# Substitutions in a minibinder against a mycobacterial nucleoside deaminase

This site on the nucleoside deaminase from Mycobacterium sp. posed a mixed chemical problem. Hydrophobic side chains lay among charged residues and accessible backbone groups, spread over helix, loop and strand. A binder had to cover the nonpolar surface while offering partners to any polar groups it took away from water.

Target sequence: MVLSEVDLQHLRRCVELARSALDYGHGPFGALLVGANGETLYEDHNRVTEDDQTLHAEIGVIRWAIANMAPVQRIRATVYTSCEPCPMCAGAHAWAGLGRIVYATSCAQLTCWLTEWQVPTPVAMLPVTTVAPRAVVDGPAHEFEEKLKSLYEARYRR

Starting minibinder, 85 residues: GVHLNTEGAENGADLRRAFEPLALEQHPVATDYLNAARASGSPELLQKAQETYALVDALSDIVEDYSDDEIEDVYEDFKEEQGLQ

Predicted structure:
């Protein structure tokens, strides 16, 4: 349950990637893949378009891990993400056999803000552990709440 | 207790074939212990989680870092250190 300073450093990078996604016109979400030795292996951000709403930051990381890592490497890898994975990404993470998930803002936090701004979501924004009961999950990291809320507001609030 | 099942292993390639699925099988055991420890606050479950993660890490390191010939040498040293046959 305790986030280390290294965890917070990785989450800061996820927030930077979320900002980049927003600058490119995508949803403000970023993710990292970190191996057993603490090395960042891959970074991605949301790439959602009109034609493909499934291009979440976590999907990019998960697909890369499947293509590039043996199963024993995947179980020891950590996914850092700016926002708790939605049910699609949580399921994909579980099927990929990846390890720990660390997130900055929760699905509950995001849902609360989107509801306030009257923005619907196409899925029930269930907690990761409801979708993937065996997942080891740590978060939220409250120091990023205001920054991420401002990115979501810029993207979604009318 | 953790069981190392290397039944029928005669060389490093056989050992790799035993160690890899063992690591993959033990990982969810470790996560179950960890999640149960978090829910209960039990130091005994936390210790079991830590021990099982350590086993998964050791097996995974061997599989990832060593050639088949190197696995044979490392396993012989490991058996001597653990008092195994």
């Amino acid at each position: 349950m305790v986030l280390s300073e290294v965890d917070l450093q990785h989450l800061r990078r996820c927030v930077e990637l979320a900002r980049s996604a927003l600058d490119y016109g995508h949803g403000p979400f970023g993710a990292l893949l970190v191996g057993a030795n603490g090395e960042t292996l891959y970074e991605d951000h949301n790439r959602v378009t009109e034609d493909d709403q499934t291009l979440h930051a976590e999907i990019g990381v998960i697909r890369w891990a499947i293509a590039n890592m043996a199963p024993v490497q995947r179980i020891r890898a950590t996914v850092y993400t700016s926002c708790e994975p939605c049910p699609m990404c949580a399921g994909a993470h579980a099927w990929a056999g990846l390890g720990r998930i660390v997130y900055a803002t929760s699905c509950a936090q995001l849902t609360c803000w989107l509801t306030e701004w009257q923005v619907p979501t196409p899925v029930a924004m269930l907690p990761v552990t409801t979708v993937a009961p065996r997942a080891v999950v740590d978060g939220p990291a409250h120091e990023f709440e205001e920054k991420l809320k401002s990115l979501y507001e810029a993207r979604y609030r009318r | 207790g953790v069981h190392l099942n290397t039944e029928g292993a005669e060389n490093g390639a056989d050992l790799r074939r035993a160690f890899e699925p063992l690591a993959l099988e033990q990982h969810p055991v470790a996560t179950d212990y960890l999640n149960a420890a978090r829910a209960s606050g039990s130091p005994e479950l936390l210790q079991k989680a830590q021990e099982t993660y350590a086993l998964v890490d050791a097996l995974s390191d061997i599989v990832e870092d060593y050639s088949d010939d190197e696995i044979e040498d490392v396993y012989e040293d490991f058996k001597e250190e653990q008092g195994l046959q």

Nothing was measured in a laboratory; all structures and effects on binding were computed.

At the start, binder helix 1 ran from target P71, V72 and I75 to the target segment spanning R134 to D138, while binder helix 2 faced target V72, Q73 and R76. Each design introduced substitutions into the current lead, the best binder so far, and was compared with it.

## E to M at position 64

Changing E to M at position 64 was predicted to destabilize the complex greatly. On helix 2, binder E64 had rested against target V72 and Q73, hydrogen-bonded to the Q73 backbone and formed a salt bridge with R76. Methionine could supply neither polar interaction, but the design had no reliable binding pose, so the cause remained uncertain.

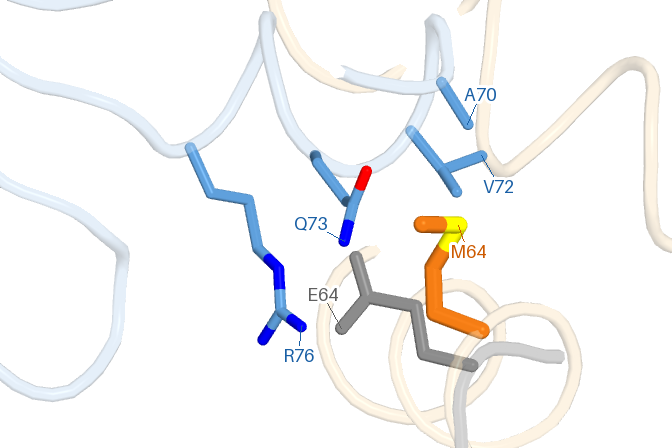
E to M at position 64, overlaid on the earlier pose near target A70, V72, Q73 and R76, with the old side chain gray, the new one orange and target residues blue. Dashes in these pictures mark polar contacts in a single prediction; some don't hold up in repeat predictions, and the text doesn't count them.

## L to E at position 24, N to E at 35, R to E at 38

With L to E at position 24, N to E at 35 and R to E at 38, predicted affinity decreased sharply. Binder L24 had covered target P71, V72 and I75. Binder N35 and R38 had hydrogen-bonded to the backbones of target A135 and V137, respectively, and the arginine had paired with target D138. No dependable pose emerged. Carboxylates probably suited neither the nonpolar patch nor the aspartate, though their effects were not separated here.

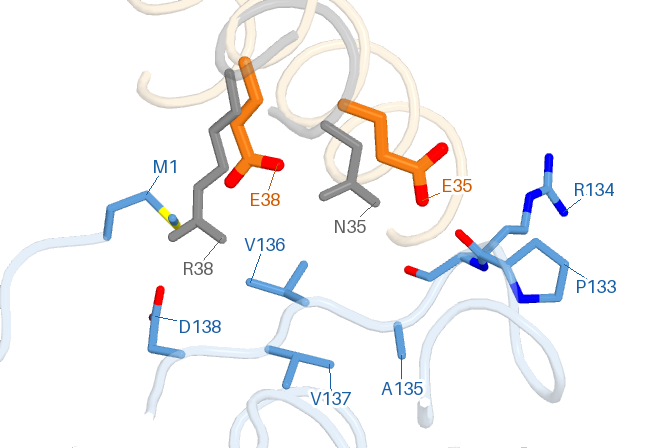
R to E at position 38 and N to E at 35, overlaid on the earlier pose beside target M1 and P133 through D138.

## R to S at position 38

Substituting R to S at position 38 was predicted to diminish binding severely. The binder could not be placed with confidence. Serine, short and neutral, presumably could neither reach the target V137 backbone nor replace the salt bridge to D138.

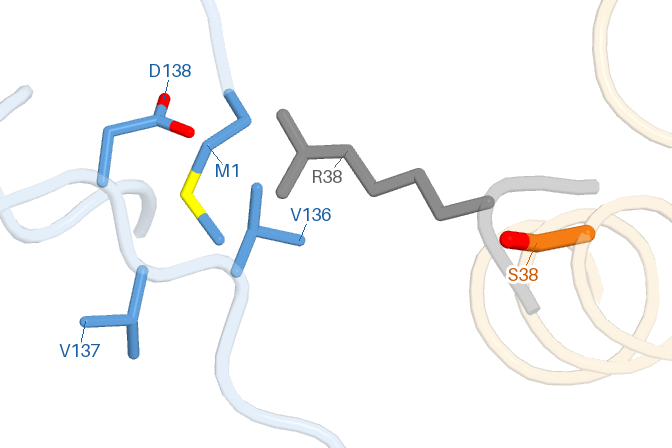
R to S at position 38, with target M1, V136, V137 and D138.

## S to F at position 60

The design with S to F at position 60 was far inferior by the score. Binder S60, on helix 2, had sat against target R76. A phenyl ring may have crowded that arginine, although there was no trustworthy pose to confirm it.

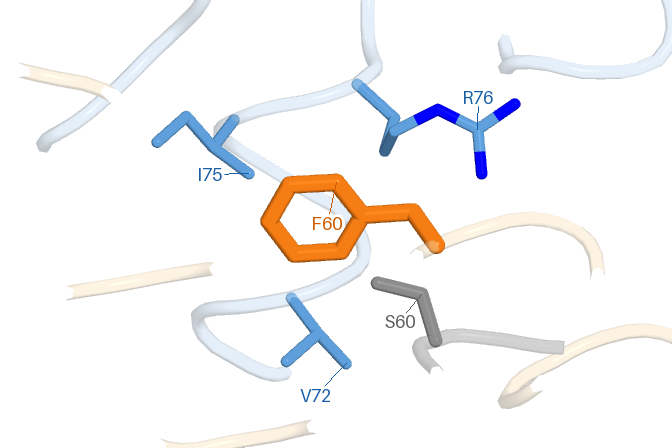
S to F at position 60, with target V72, I75 and R76.

## R to Q at position 38

Predicted affinity decreased steeply with R to Q at position 38. The binding geometry was left uncertain. Glutamine is longer than serine and can donate hydrogen bonds, so the result suggested a need for arginine's full reach or its positive charge opposite target D138.

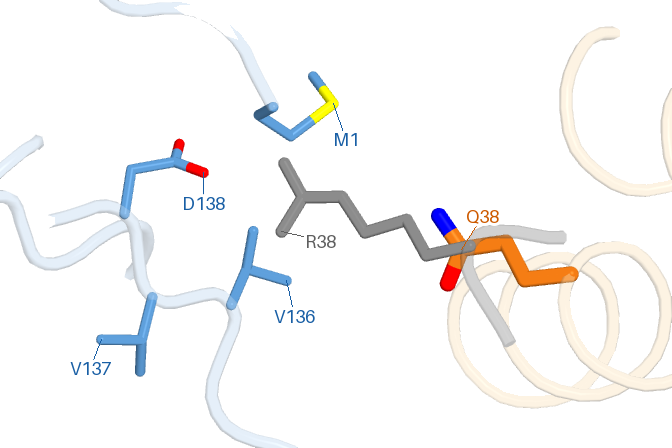
R to Q at position 38, with target M1, V136, V137 and D138.

## E to Q at position 20

Exchanging E to Q at position 20 was predicted to destabilize the complex markedly. Binder E20, on helix 1, had only grazed target P71 and V72, yet its neutral counterpart yielded no convincing pose. Those faint contacts did not explain so large an effect.

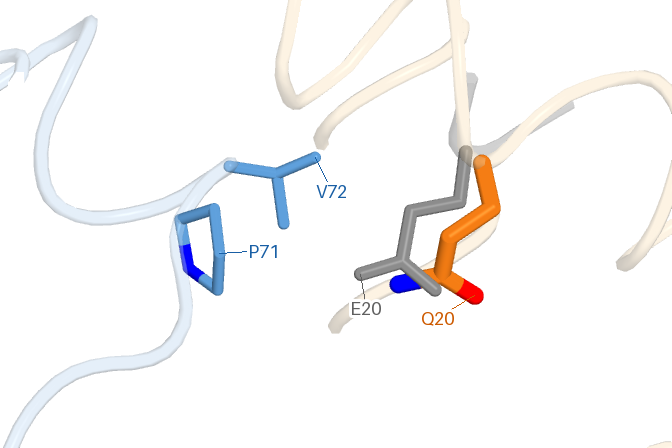
E to Q at position 20, overlaid on the earlier pose near target P71 and V72.

## H to N at position 27

The substitution H to N at position 27 left predicted affinity about the same and was not kept. Asparagine preserved this helix 1 position's packing against target I75 but lost histidine's hydrogen bond to the I75 backbone. The bond from binder N35 to target A135 also disappeared, suggesting that neither bond was essential in this setting.

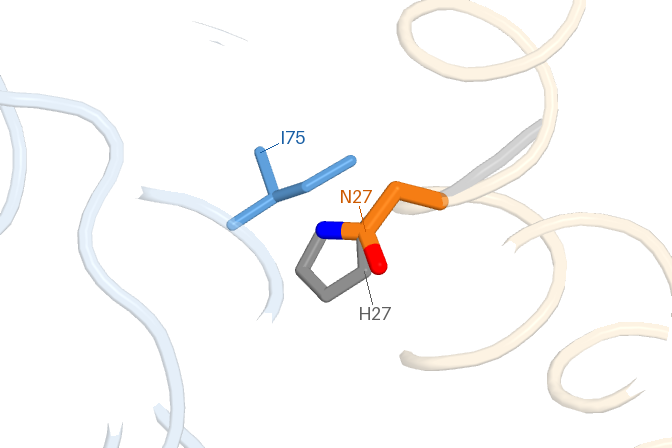
H to N at position 27, with target I75.

## D to N at position 57, S to F at 60, E to L at 64

Together, D to N at position 57, S to F at 60 and E to L at 64 were predicted to diminish binding greatly. All three original residues had contacted target R76, the two acids through salt bridges. The design lacked a credible pose. Losing those charges plausibly hurt, but phenylalanine at 60 had already caused a large setback alone.

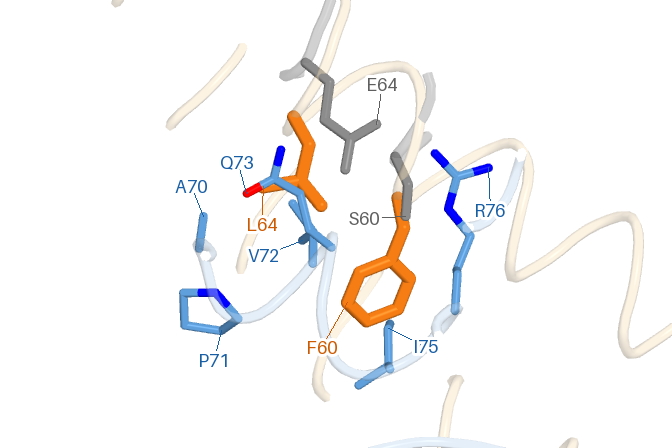
E to L at position 64 and S to F at 60, overlaid on the earlier pose near target A70 through Q73, I75 and R76.

## D to Y at position 61

With D to Y at position 61, the design was inferior by the score. On helix 2, binder D61 had formed a salt bridge with target R76, which tyrosine merely brushed. Binder P28 gained contact with target R134, while binder E64 lost its packing against target V72. The missing charge pair was the likeliest explanation.

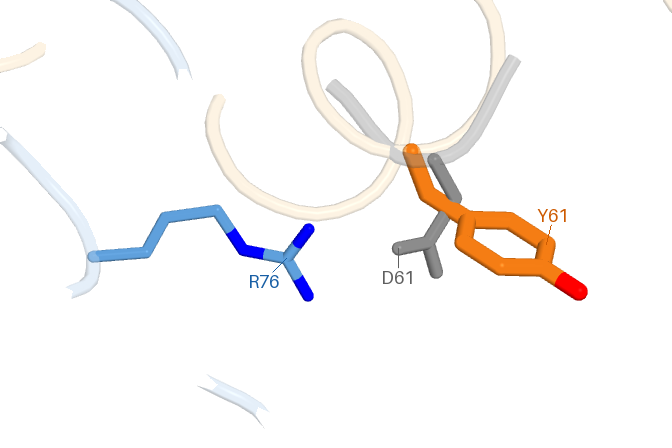
D to Y at position 61, with target R76.

## R to E at position 38

On its own, R to E at position 38 was predicted to destabilize the complex severely. No reliable pose was found. Glutamate would be expected to repel target D138, but neutral serine and glutamine had also fared badly, pointing to the loss of arginine as the shared cause.

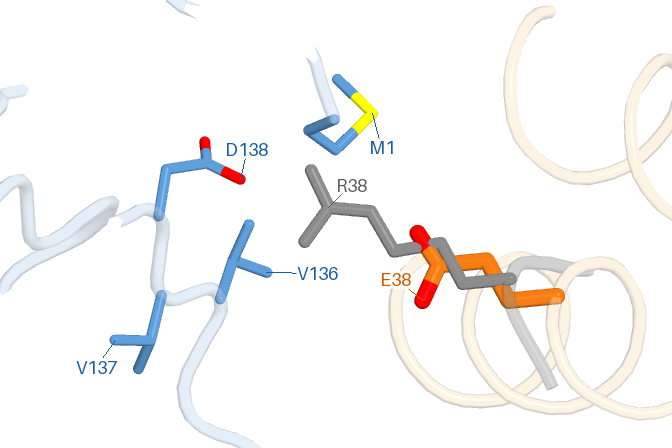
R to E at position 38, with target M1, V136, V137 and D138.

## T to N at position 31

Predicted affinity increased with T to N at position 31, and this design became the current lead. On helix 1, threonine had leaned against target V136. Asparagine kept that contact and added a hydrogen bond to the target R134 backbone, probably because its amide reached farther than threonine's hydroxyl. Elsewhere, binder P28 gained packing against target R134, and binder R38 lost its hydrogen bond to target V137.

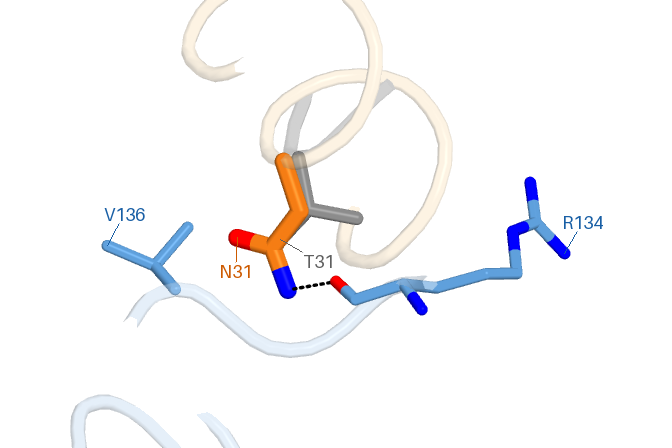
T to N at position 31, with target R134 and V136.

## L to V at position 24, D to N at 32, Y to K at 53

Combining L to V at position 24, D to N at 32 and Y to K at 53 was far inferior by the score. The binder adopted a different pose. Its position 24 left the target's hydrophobic patch, position 32 traded a salt bridge with target R134 for a glancing contact with T111, and position 53, on helix 2, lost its light touch on target V136. A shorter hydrophobe and a missing charge may both have loosened helix 1.

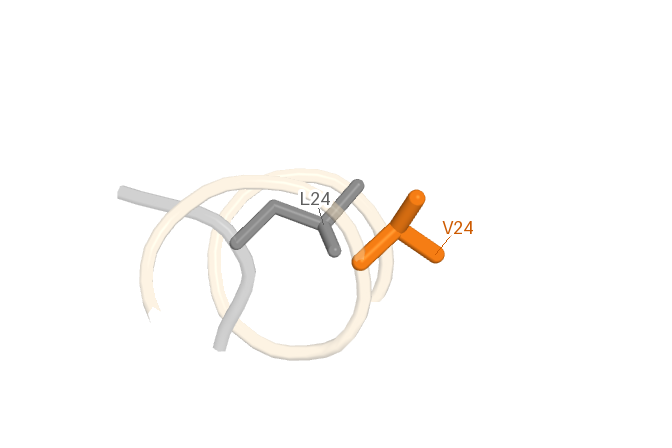
L to V at position 24, with the old binder overlaid on the new pose and no target residue near enough to draw.

## P to A at position 21, P to R at 28, E to M at 64

The combination of P to A at position 21, P to R at 28 and E to M at 64 was predicted to boost binding, and all three joined N31 in the current lead. Binder position 21 had no persistent target contact before or after. Binder R28 lay against target R134, as proline had, despite bringing like charges together. Binder M64 kept the packing against target V72 and Q73 but gave up the hydrogen bond to Q73 and the salt bridge to R76.

Elsewhere, binder R38 regained its bond to the target V137 backbone, and binder D57 and S60 gained packing against target R76 and V72, respectively. Proline lacks the backbone NH that helices use for hydrogen bonding, so replacing two may have steadied helix 1. No single substitution could be credited, however. Methionine at 64 had fared very badly alone in the starting design, so its effect apparently depended on context.

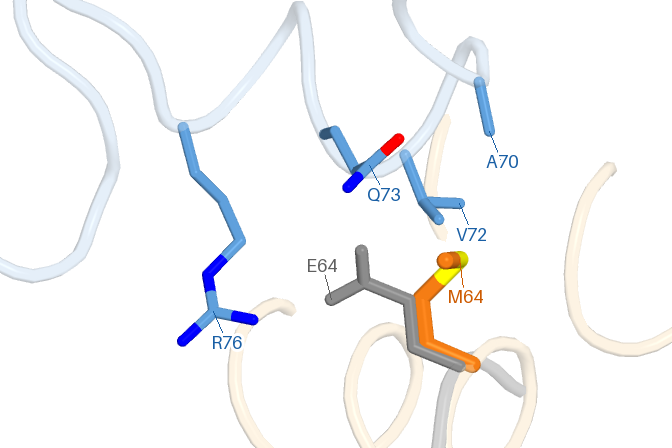
E to M at position 64, with target A70, V72, Q73 and R76.

## D to E at position 77

Predicted affinity was essentially unchanged by D to E at position 77, and the current lead stayed in place. Neither residue at this binder helix 3 position made lasting contact with the target, and the charge was conserved.

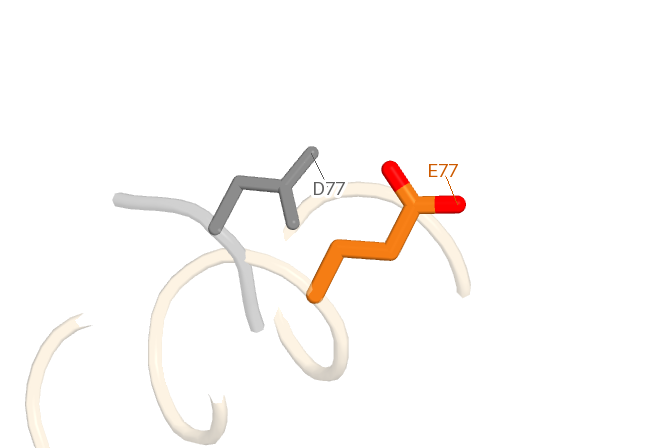
D to E at position 77, with no target residue near enough to draw.

## E to A at position 20, R to Q at 28, D to V at 61

Introducing E to A at position 20, R to Q at 28 and D to V at 61 was predicted to diminish binding drastically. In an altered pose, binder position 20 moved from target P71 and V72 to C112 and T115, position 28 left target R134 to skim E145, and position 61 lost its salt bridge with target R76. Earlier single substitutions at 20 and 61 made the lost acids plausible causes.

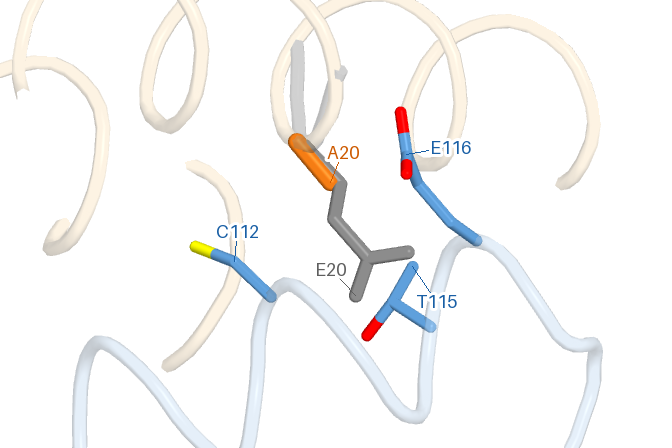
E to A at position 20, with the old binder overlaid on the new pose near target C112, T115 and E116.

## E to D at position 20, V to R at 29, R to Q at 38

Predicted affinity decreased greatly with E to D at position 20, V to R at 29 and R to Q at 38. Binder E20 had contacted target P71 and V72, binder V29 had grazed target R134, and binder R38 had engaged target V137 and D138. The new pose was unresolved. Losing R38 may have sufficed, given its earlier effect alone.

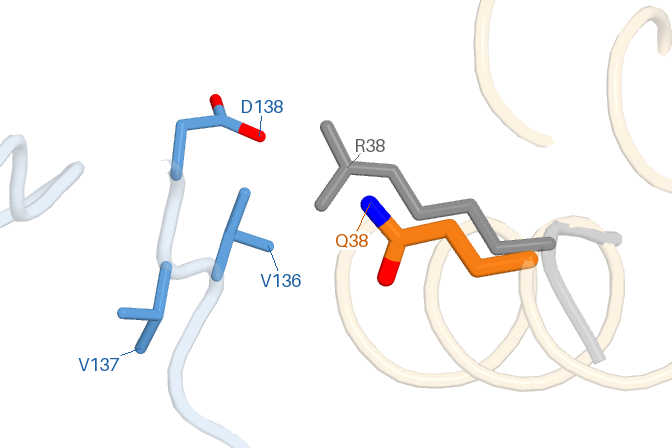
R to Q at position 38, overlaid on the earlier pose near target V136, V137 and D138.

## The final design

The best design carried T to N at position 31, P to A at 21, P to R at 28 and E to M at 64. It was far superior to the start by the score, with a confidently predicted interface.

Final sequence: GVHLNTEGAENGADLRRAFEALALEQHRVANDYLNAARASGSPELLQKAQETYALVDALSDIVMDYSDDEIEDVYEDFKEEQGLQ

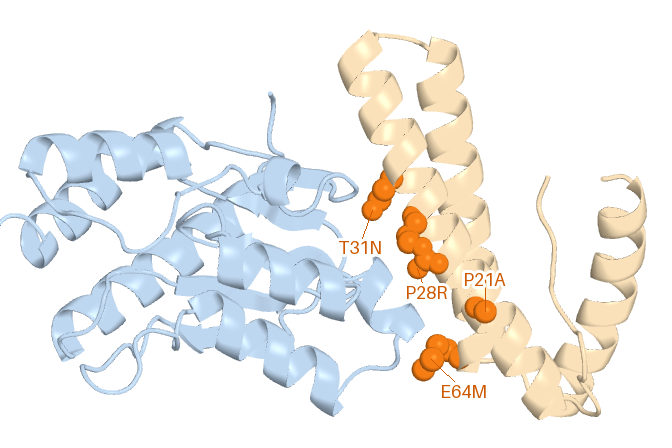
The final complex, with the target pale blue, the binder pale orange and side chains that differ from the start as orange spheres.

## What this target wants from a binder

On binder helix 1, the predictions most consistently favored arginine at 38, opposite target D138, over serine, glutamine or glutamate. They preferred asparagine to threonine at 31, within reach of the target R134 backbone, and glutamate at 20, for unclear reasons. Leucines at 24 and 34 covered nonpolar surface, binder D32 paired with target R134, and binder N35 bonded to the target A135 backbone, although none of these four was tested alone. Position 27 accepted histidine or asparagine.

On helix 2, the favored arrangement surrounded target R76 with aspartates at 57 and 61 and a small residue at 60, while binder V63 and M64 covered target V72. Methionine at 64 was favored only alongside N31 and the two proline replacements. The predictions argued against aromatic bulk at 60, against removing the charges at 20, 38 and 61, and against assuming that a substitution would behave alike in every background.